Side-chain choices for a nanobody against an L7Ae-family protein

The target is a ribosomal protein L7Ae/L30e/S12e/Gadd45 domain-containing protein from Eubacteriales. The site spans two helical regions, along with neighbouring strands and loops.

Target sequence: MNDKLLGLLGLALRGSNLAIGEAPVEEACNTRCARLVLYAQDAAENSVSRAGRMAQWGGVEMVGLPCTKQELGYALGRNSCAVLALTDGGLAAAVASRLAQTQPELEPLAQRLAQGASKGGKATKTVGRRRTPRNV

Starting nanobody (VHH): EVQLVESGGGLVQPGGSLRLSCAASGFELQFFFMHWVRQAPGKGLEWIGRINNVGPTAYAPSLKSLVTISRDNSKNTLYLQMNSLRAEDTATYYCVRTVGYYVRSPNAHWGQGTTVTVSS

Structure prediction before any mutation:
Amino acid sequence: MNDKLLGLLGLALRGSNLAIGEAPVEEACNTRCARLVLYAQDAAENSVSRAGRMAQWGGVEMVGLPCTKQELGYALGRNSCAVLALTDGGLAAAVASRLAQTQPELEPLAQRLAQGASKGGKATKTVGRRRTPRNV
Amino acid sequence: EVQLVESGGGLVQPGGSLRLSCAASGFELQFFFMHWVRQAPGKGLEWIGRINNVGPTAYAPSLKSLVTISRDNSKNTLYLQMNSLRAEDTATYYCVRTVGYYVRSPNAHWGQGTTVTVSS
């Protein structure tokens, strides 16, 4: 089990930057709020296929976690969790960077996510901050 | 039903090239980790490489310059291109689907294999 990875997911949950389960993930993808879709290493085949199609619709990548459904559920205050989505670019980059330590081929993805988060699109100028228009 | 059917094996001369195919049915292979693994006669399993579901490939260091893994999502087919073949490349080659990153995961699904013989 990777405690650092689960810690990042816990941080995302506390910051309201984590969609948990297929329905919230689908909604995050449909509204283009999702930044990275994730699934458990023991997720059912059909759950992976559905999540993959949700991610394609949302224009984001889907990446497998080295964690079981039970490990994810326990870390997130659920019985089980097969599918989740990060809705913050900085946290998505951090999670991808952590995964790249055991899957080096993911380093380009981690770099792309970090670059998108740091360049500050309209709603993504700072990590962990609610995006509001500024009035001068 | 999930099925993986390897093809393209056969007899090839040293120095030759060969392209193996793995036709997948019952699932969309683009959403899964796909691996190539081989087993030489009397030897253990040797992991060749994988293609990550997001597209990047990774290879065993000793094979990195000799092989290329690719896929064609429209044909639901995985490929292994092998170049500069030598006698030690003689093996049965397997296509493997996993949900998780590692080929030895409990959710692995294995094809039946295709045999490659490199003989001078």

Numbering runs sequentially along each chain rather than following an antibody scheme. All structures and binding effects here are computed, and none has been checked by experiment. Each round makes one replacement in the working design, meaning the best nanobody so far.

Round 1 makes Pro56→Leu in CDR2, and predicted binding is improved. Proline rests against the target's Glu105, while leucine also reaches Leu106 on the same helix, plausibly giving a better hydrophobic fit. Nearby, the binder's Asn53 trades a hydrogen bond to the backbone of target Met62 for a hydrogen bond and packing with target Tyr39. Leu56 joins the working design.

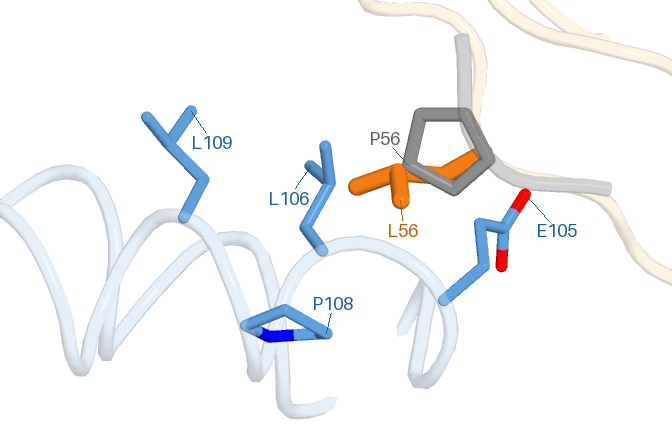
Pro56→Leu, with the old side chain in gray, the new one in orange and target Glu105, Leu106, Pro108 and Leu109 in blue. The close-ups each come from a single predicted structure, whose polar contacts are dashed; the text follows the consensus of the predictions, so the two can differ.

Round 2 tries Phe31→Glu in CDR1, a large predicted loss. The phenyl ring lies across the target's Gly52, Arg53, Gln56 and Met62, whereas the glutamate variant has no reliable docked arrangement. Glycine leaves room on a helix surface for a flat ring, and a carboxylate is probably costly to bury there. Phe31 stays.

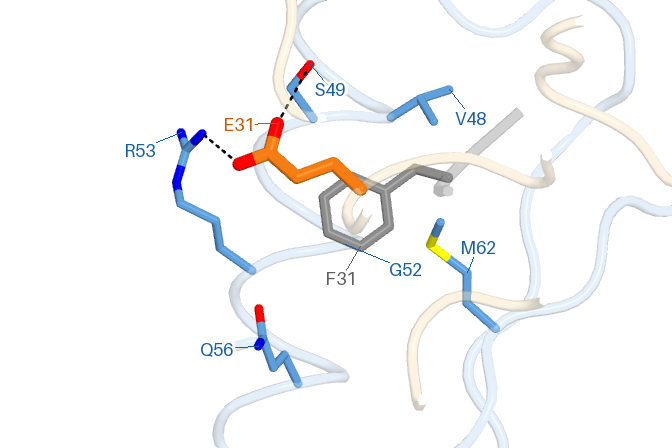
Phe31→Glu beside target Gly52, Arg53, Gln56 and Met62.

In round 3, Tyr101→Arg in CDR3 leaves predicted binding essentially unchanged. Tyrosine touches the target's Pro66 and Gln103. Arginine keeps the Gln103 contact and hydrogen-bonds to the backbone of target Thr102, while binder Asn53 regains its bond to the target's Met62 backbone. The exchanges appear to balance, and Tyr101 is retained.

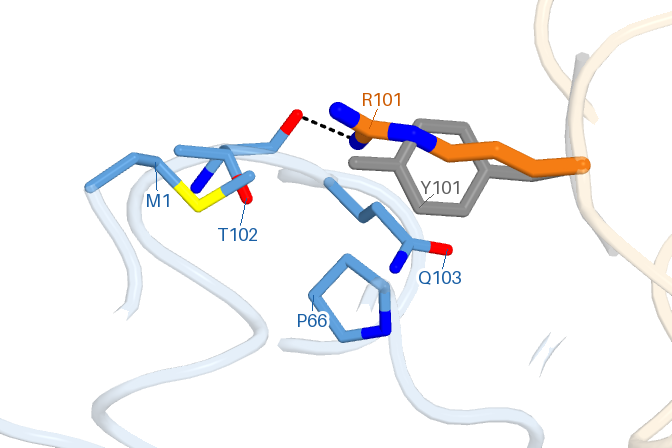
Tyr101→Arg with target Pro66, Thr102 and Gln103.

Round 4, Phe32→Ile in CDR1, is expected to hurt badly. Phenylalanine sits against the target's helical residues Glu45 and Val48, and with isoleucine the nanobody cannot be placed with confidence. Both side chains are hydrophobic, so the ring's reach or flat shape likely matters. The replacement is dropped.

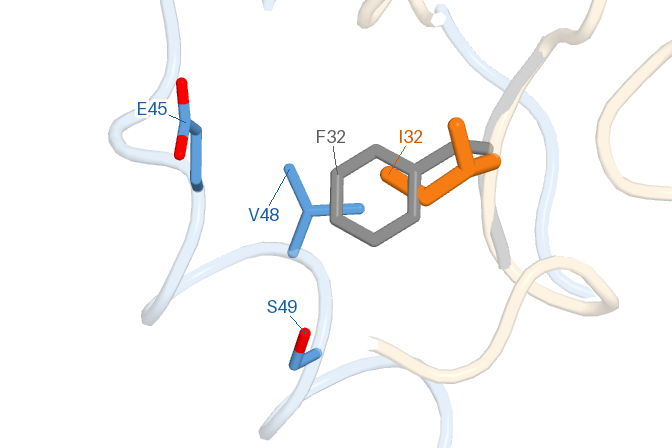
Phe32→Ile, laid onto the earlier design's pose, near target Glu45, Val48 and Ser49.

With Leu56→His in round 5, the modelled interface deteriorates sharply. Leucine's contacts with target Glu105 and Leu106 give way to an uncertain binding geometry. A polar imidazole may be a poor substitute for an aliphatic group against this helix, and the working design keeps leucine.

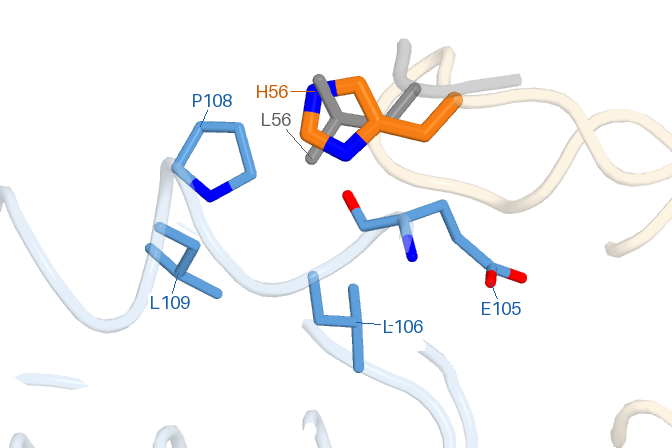
Leu56→His with target Glu105, Leu106, Pro108 and Leu109.

Round 6 introduces Asn53→Asp in CDR2, and predicted affinity is much lower. Asparagine leans on the target's Tyr39 and hydrogen-bonds to it, but the aspartate variant yields no trustworthy complex. Since the shape hardly changes, the added charge or the missing hydrogen-bond donor is the likely cause. Aspartate is not kept.

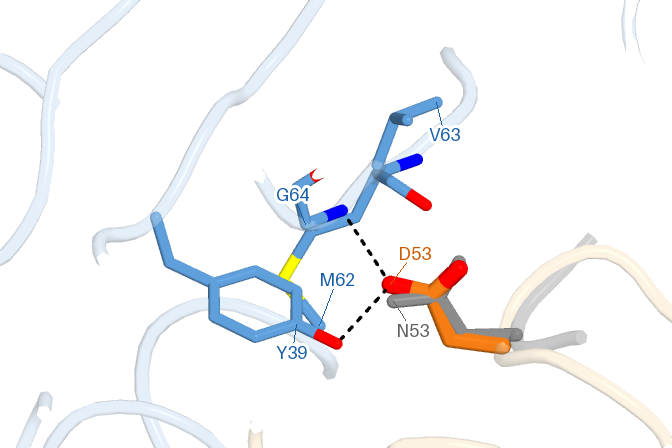
Asn53→Asp beside target Tyr39, Met62, Val63 and Gly64.

In round 7, Phe32→Arg greatly reduces predicted binding. The ring's packing against target Glu45 and Val48 is replaced by no dependable pose. Arginine could in principle pair with that glutamate, but this result and the isoleucine one together suggest that the patch prefers an aromatic face. Phe32 remains.

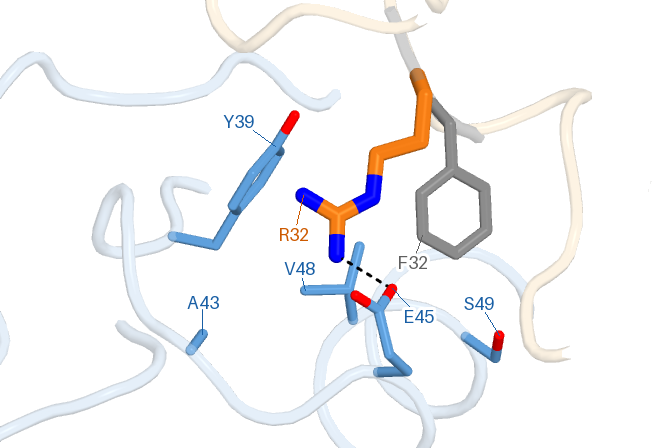
Phe32→Arg among target Tyr39, Ala43, Glu45, Val48 and Ser49.

Round 8 tests Leu56→Tyr, which is expected to hurt. Tyrosine keeps leucine's contacts with target Glu105 and Leu106, extends to Pro108 and hydrogen-bonds to Arg112. The binder's Asn53 and Tyr101 also gain hydrogen bonds to the target backbone, at Met62 and Gly64 respectively. These added contacts don't explain the loss, though a rigid ring may fit less comfortably here, as histidine also suggests. Leu56 stays.

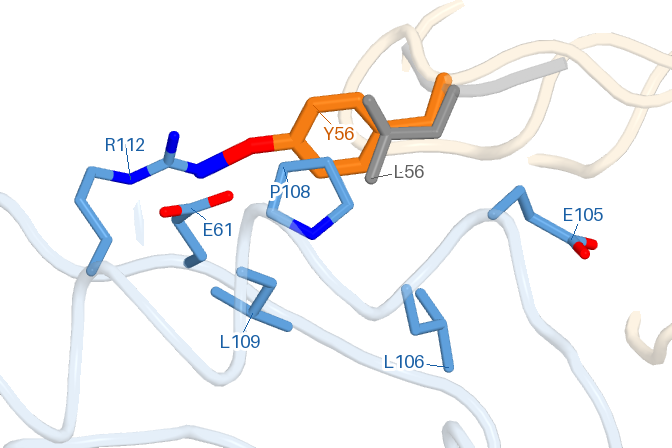
Leu56→Tyr with target Glu105, Leu106, Pro108 and Arg112.

Round 9 makes Phe31→Ile, and predicted affinity falls steeply. Where phenylalanine covers target Gly52, Arg53, Gln56 and Met62, isoleucine leaves the docking unresolved. Charge therefore seems not to be the whole story at this position, since neither glutamate nor isoleucine supplies a broad, flat surface. Phenylalanine is retained.

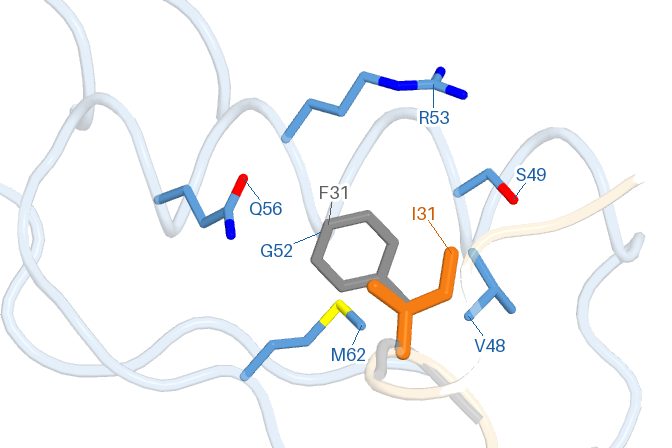
Phe31→Ile, laid onto the earlier design's pose, near target Gly52, Arg53, Gln56 and Met62.

Round 10 tries Arg97→His in CDR3, and the modelled interface improves. Arginine both lies against the target's Glu45 and forms a salt bridge with it. Histidine keeps only the packing, while binder Ala58 comes into contact with target Glu105. Exposed salt bridges often contribute little because both charges must shed water, so a more compact residue may let the nanobody settle better at small cost. His97 is carried forward.

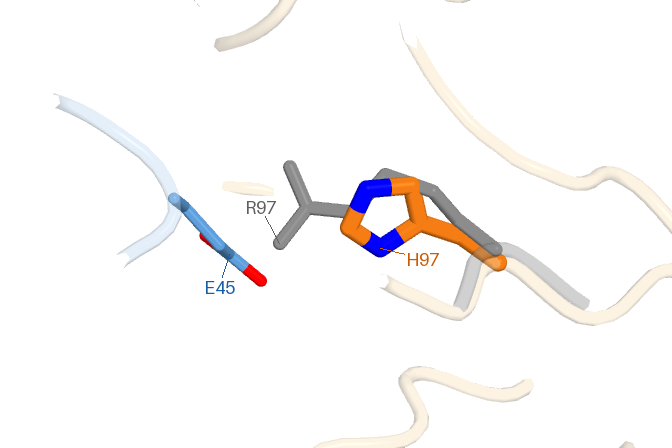
Arg97→His beside target Glu45.

Round 11 revisits Leu56→His, now alongside His97, and gives a large predicted loss. Leucine's packing with target Glu105 and Leu106 is exchanged for a hydrogen bond to the Glu105 backbone and contact with Pro108. Binder Asn53 also loses its hydrogen bond to target Tyr39. The new polar contact apparently cannot cover those costs, and leucine stays.

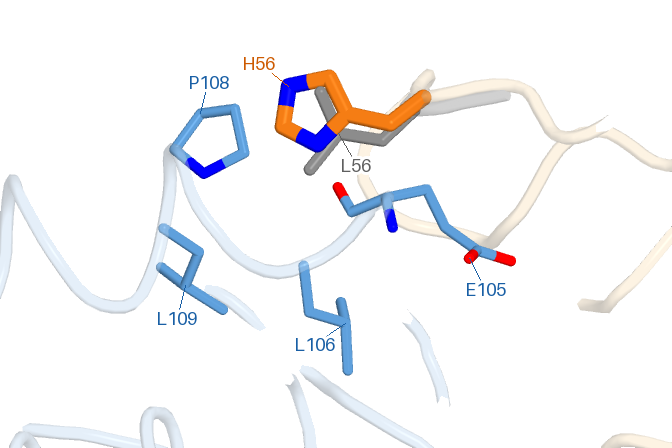
Leu56→His in the His97 background, with target Glu105, Leu106, Pro108 and Leu109.

In round 12, His109→Asn in CDR3 lowers predicted affinity. Either residue hydrogen-bonds to the target's Glu45, and in the variant binder His97 does so too. Binder Ala58, however, loses touch with target Glu105. That could reflect a shift in how the nanobody sits, but the local contacts offer no clear explanation. His109 is kept.

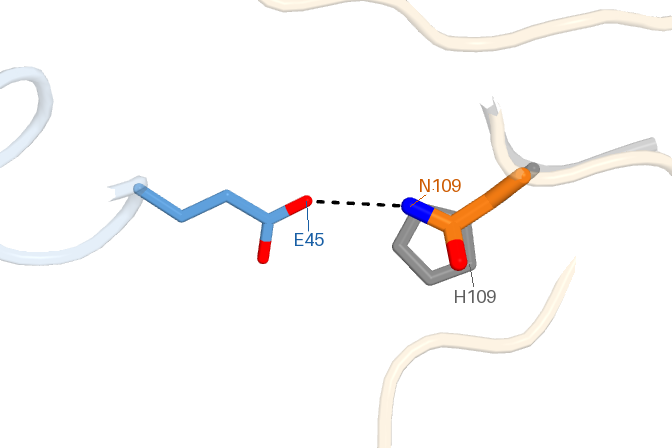
His109→Asn beside target Glu45.

Round 13 makes Gln30→Ile in CDR1, with about the same predicted binding. Glutamine hydrogen-bonds to the target's Gln56, which isoleucine only grazes. A bond that binder Tyr101 makes to the backbone of target Thr102 in the working design also disappears. Neither bond seems to contribute much, and Gln30 remains.

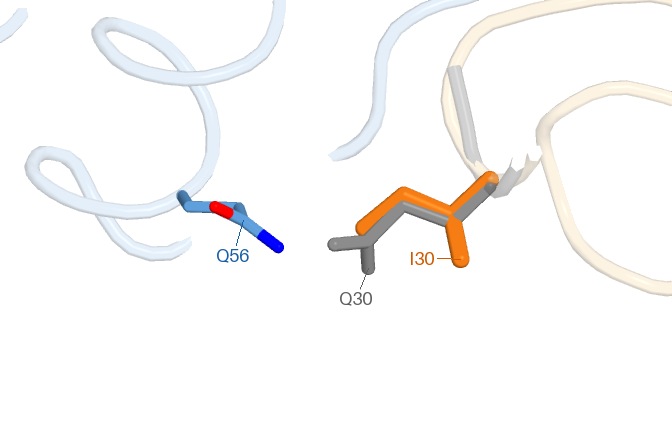
Gln30→Ile next to target Gln56.

Round 14, Tyr101→Ala, is predicted to be roughly neutral. Tyrosine bonds to the target's Thr102 backbone and rests on Gln103, whereas alanine merely brushes Gln103. Together with the arginine result, this suggests that the side chain carries little load in these designs. The working design keeps tyrosine.

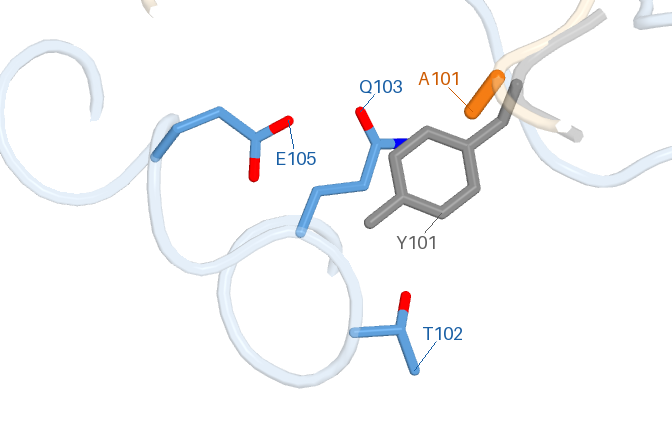
Tyr101→Ala with target Thr102, Gln103 and Glu105.

Round 15 introduces Asn53→Gln, a large predicted gain. Glutamine preserves the hydrogen bond and packing with target Tyr39, and lies against Met62 instead of Val63. Elsewhere, binder Leu56 shifts from target Leu106 to Pro108, and binder Tyr101 gives up its bond to target Thr102 to touch and hydrogen-bond with Glu105. The extra methylene may let a neutral amide hold Tyr39 while the neighbouring loops seat better. Gln53 is adopted.

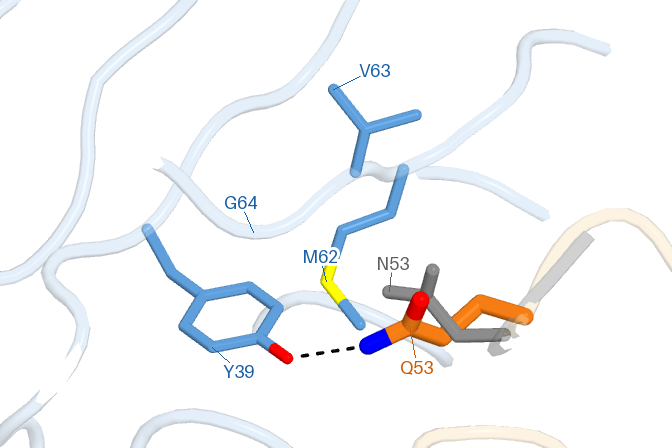
Asn53→Gln beside target Tyr39, Met62, Val63 and Gly64.

The best design of the series combines Pro56→Leu, Arg97→His and Asn53→Gln. Its predicted binding is far better than that of the starting nanobody, and its interface is modelled with confidence.

Final sequence: EVQLVESGGGLVQPGGSLRLSCAASGFELQFFFMHWVRQAPGKGLEWIGRINQVGLTAYAPSLKSLVTISRDNSKNTLYLQMNSLRAEDTATYYCVHTVGYYVRSPNAHWGQGTTVTVSS

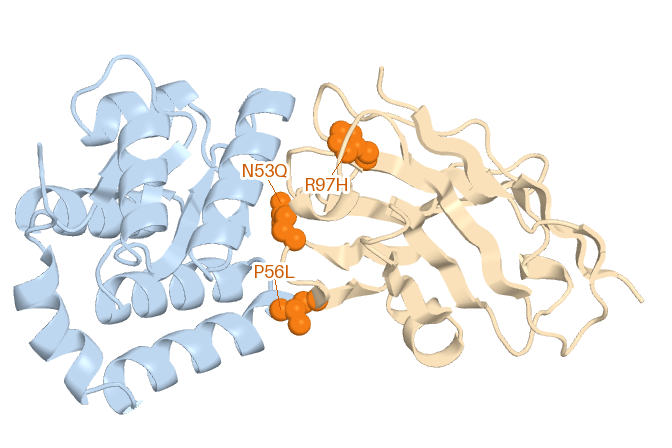
The whole final complex, with the target in pale blue, the binder in pale orange and the side chains that differ from the start as orange spheres.

For this target, the predictions favor phenylalanine at binder positions 31 and 32, lying along the target helix that runs through Glu45 and Gln56. In CDR2 they favor a neutral amide at 53, preferably glutamine, against target Tyr39 and Met62, and aliphatic leucine at 56 against the helix bearing target Glu105. Opposite target Glu45, histidine is preferred to arginine at binder position 97 and to asparagine at 109. Binder positions 30 and 101 tolerate the replacements tried, while the salt bridges from binder Glu28 and Arg50 to target Arg53 and Glu105, respectively, appear in both the starting and final models but are never varied.

The predictions argue against isoleucine or the charged residues tried at binder positions 31 and 32, aspartate at 53, and polar rings at 56. They generally seem to reward a side chain's fit more than an extra hydrogen bond or salt bridge.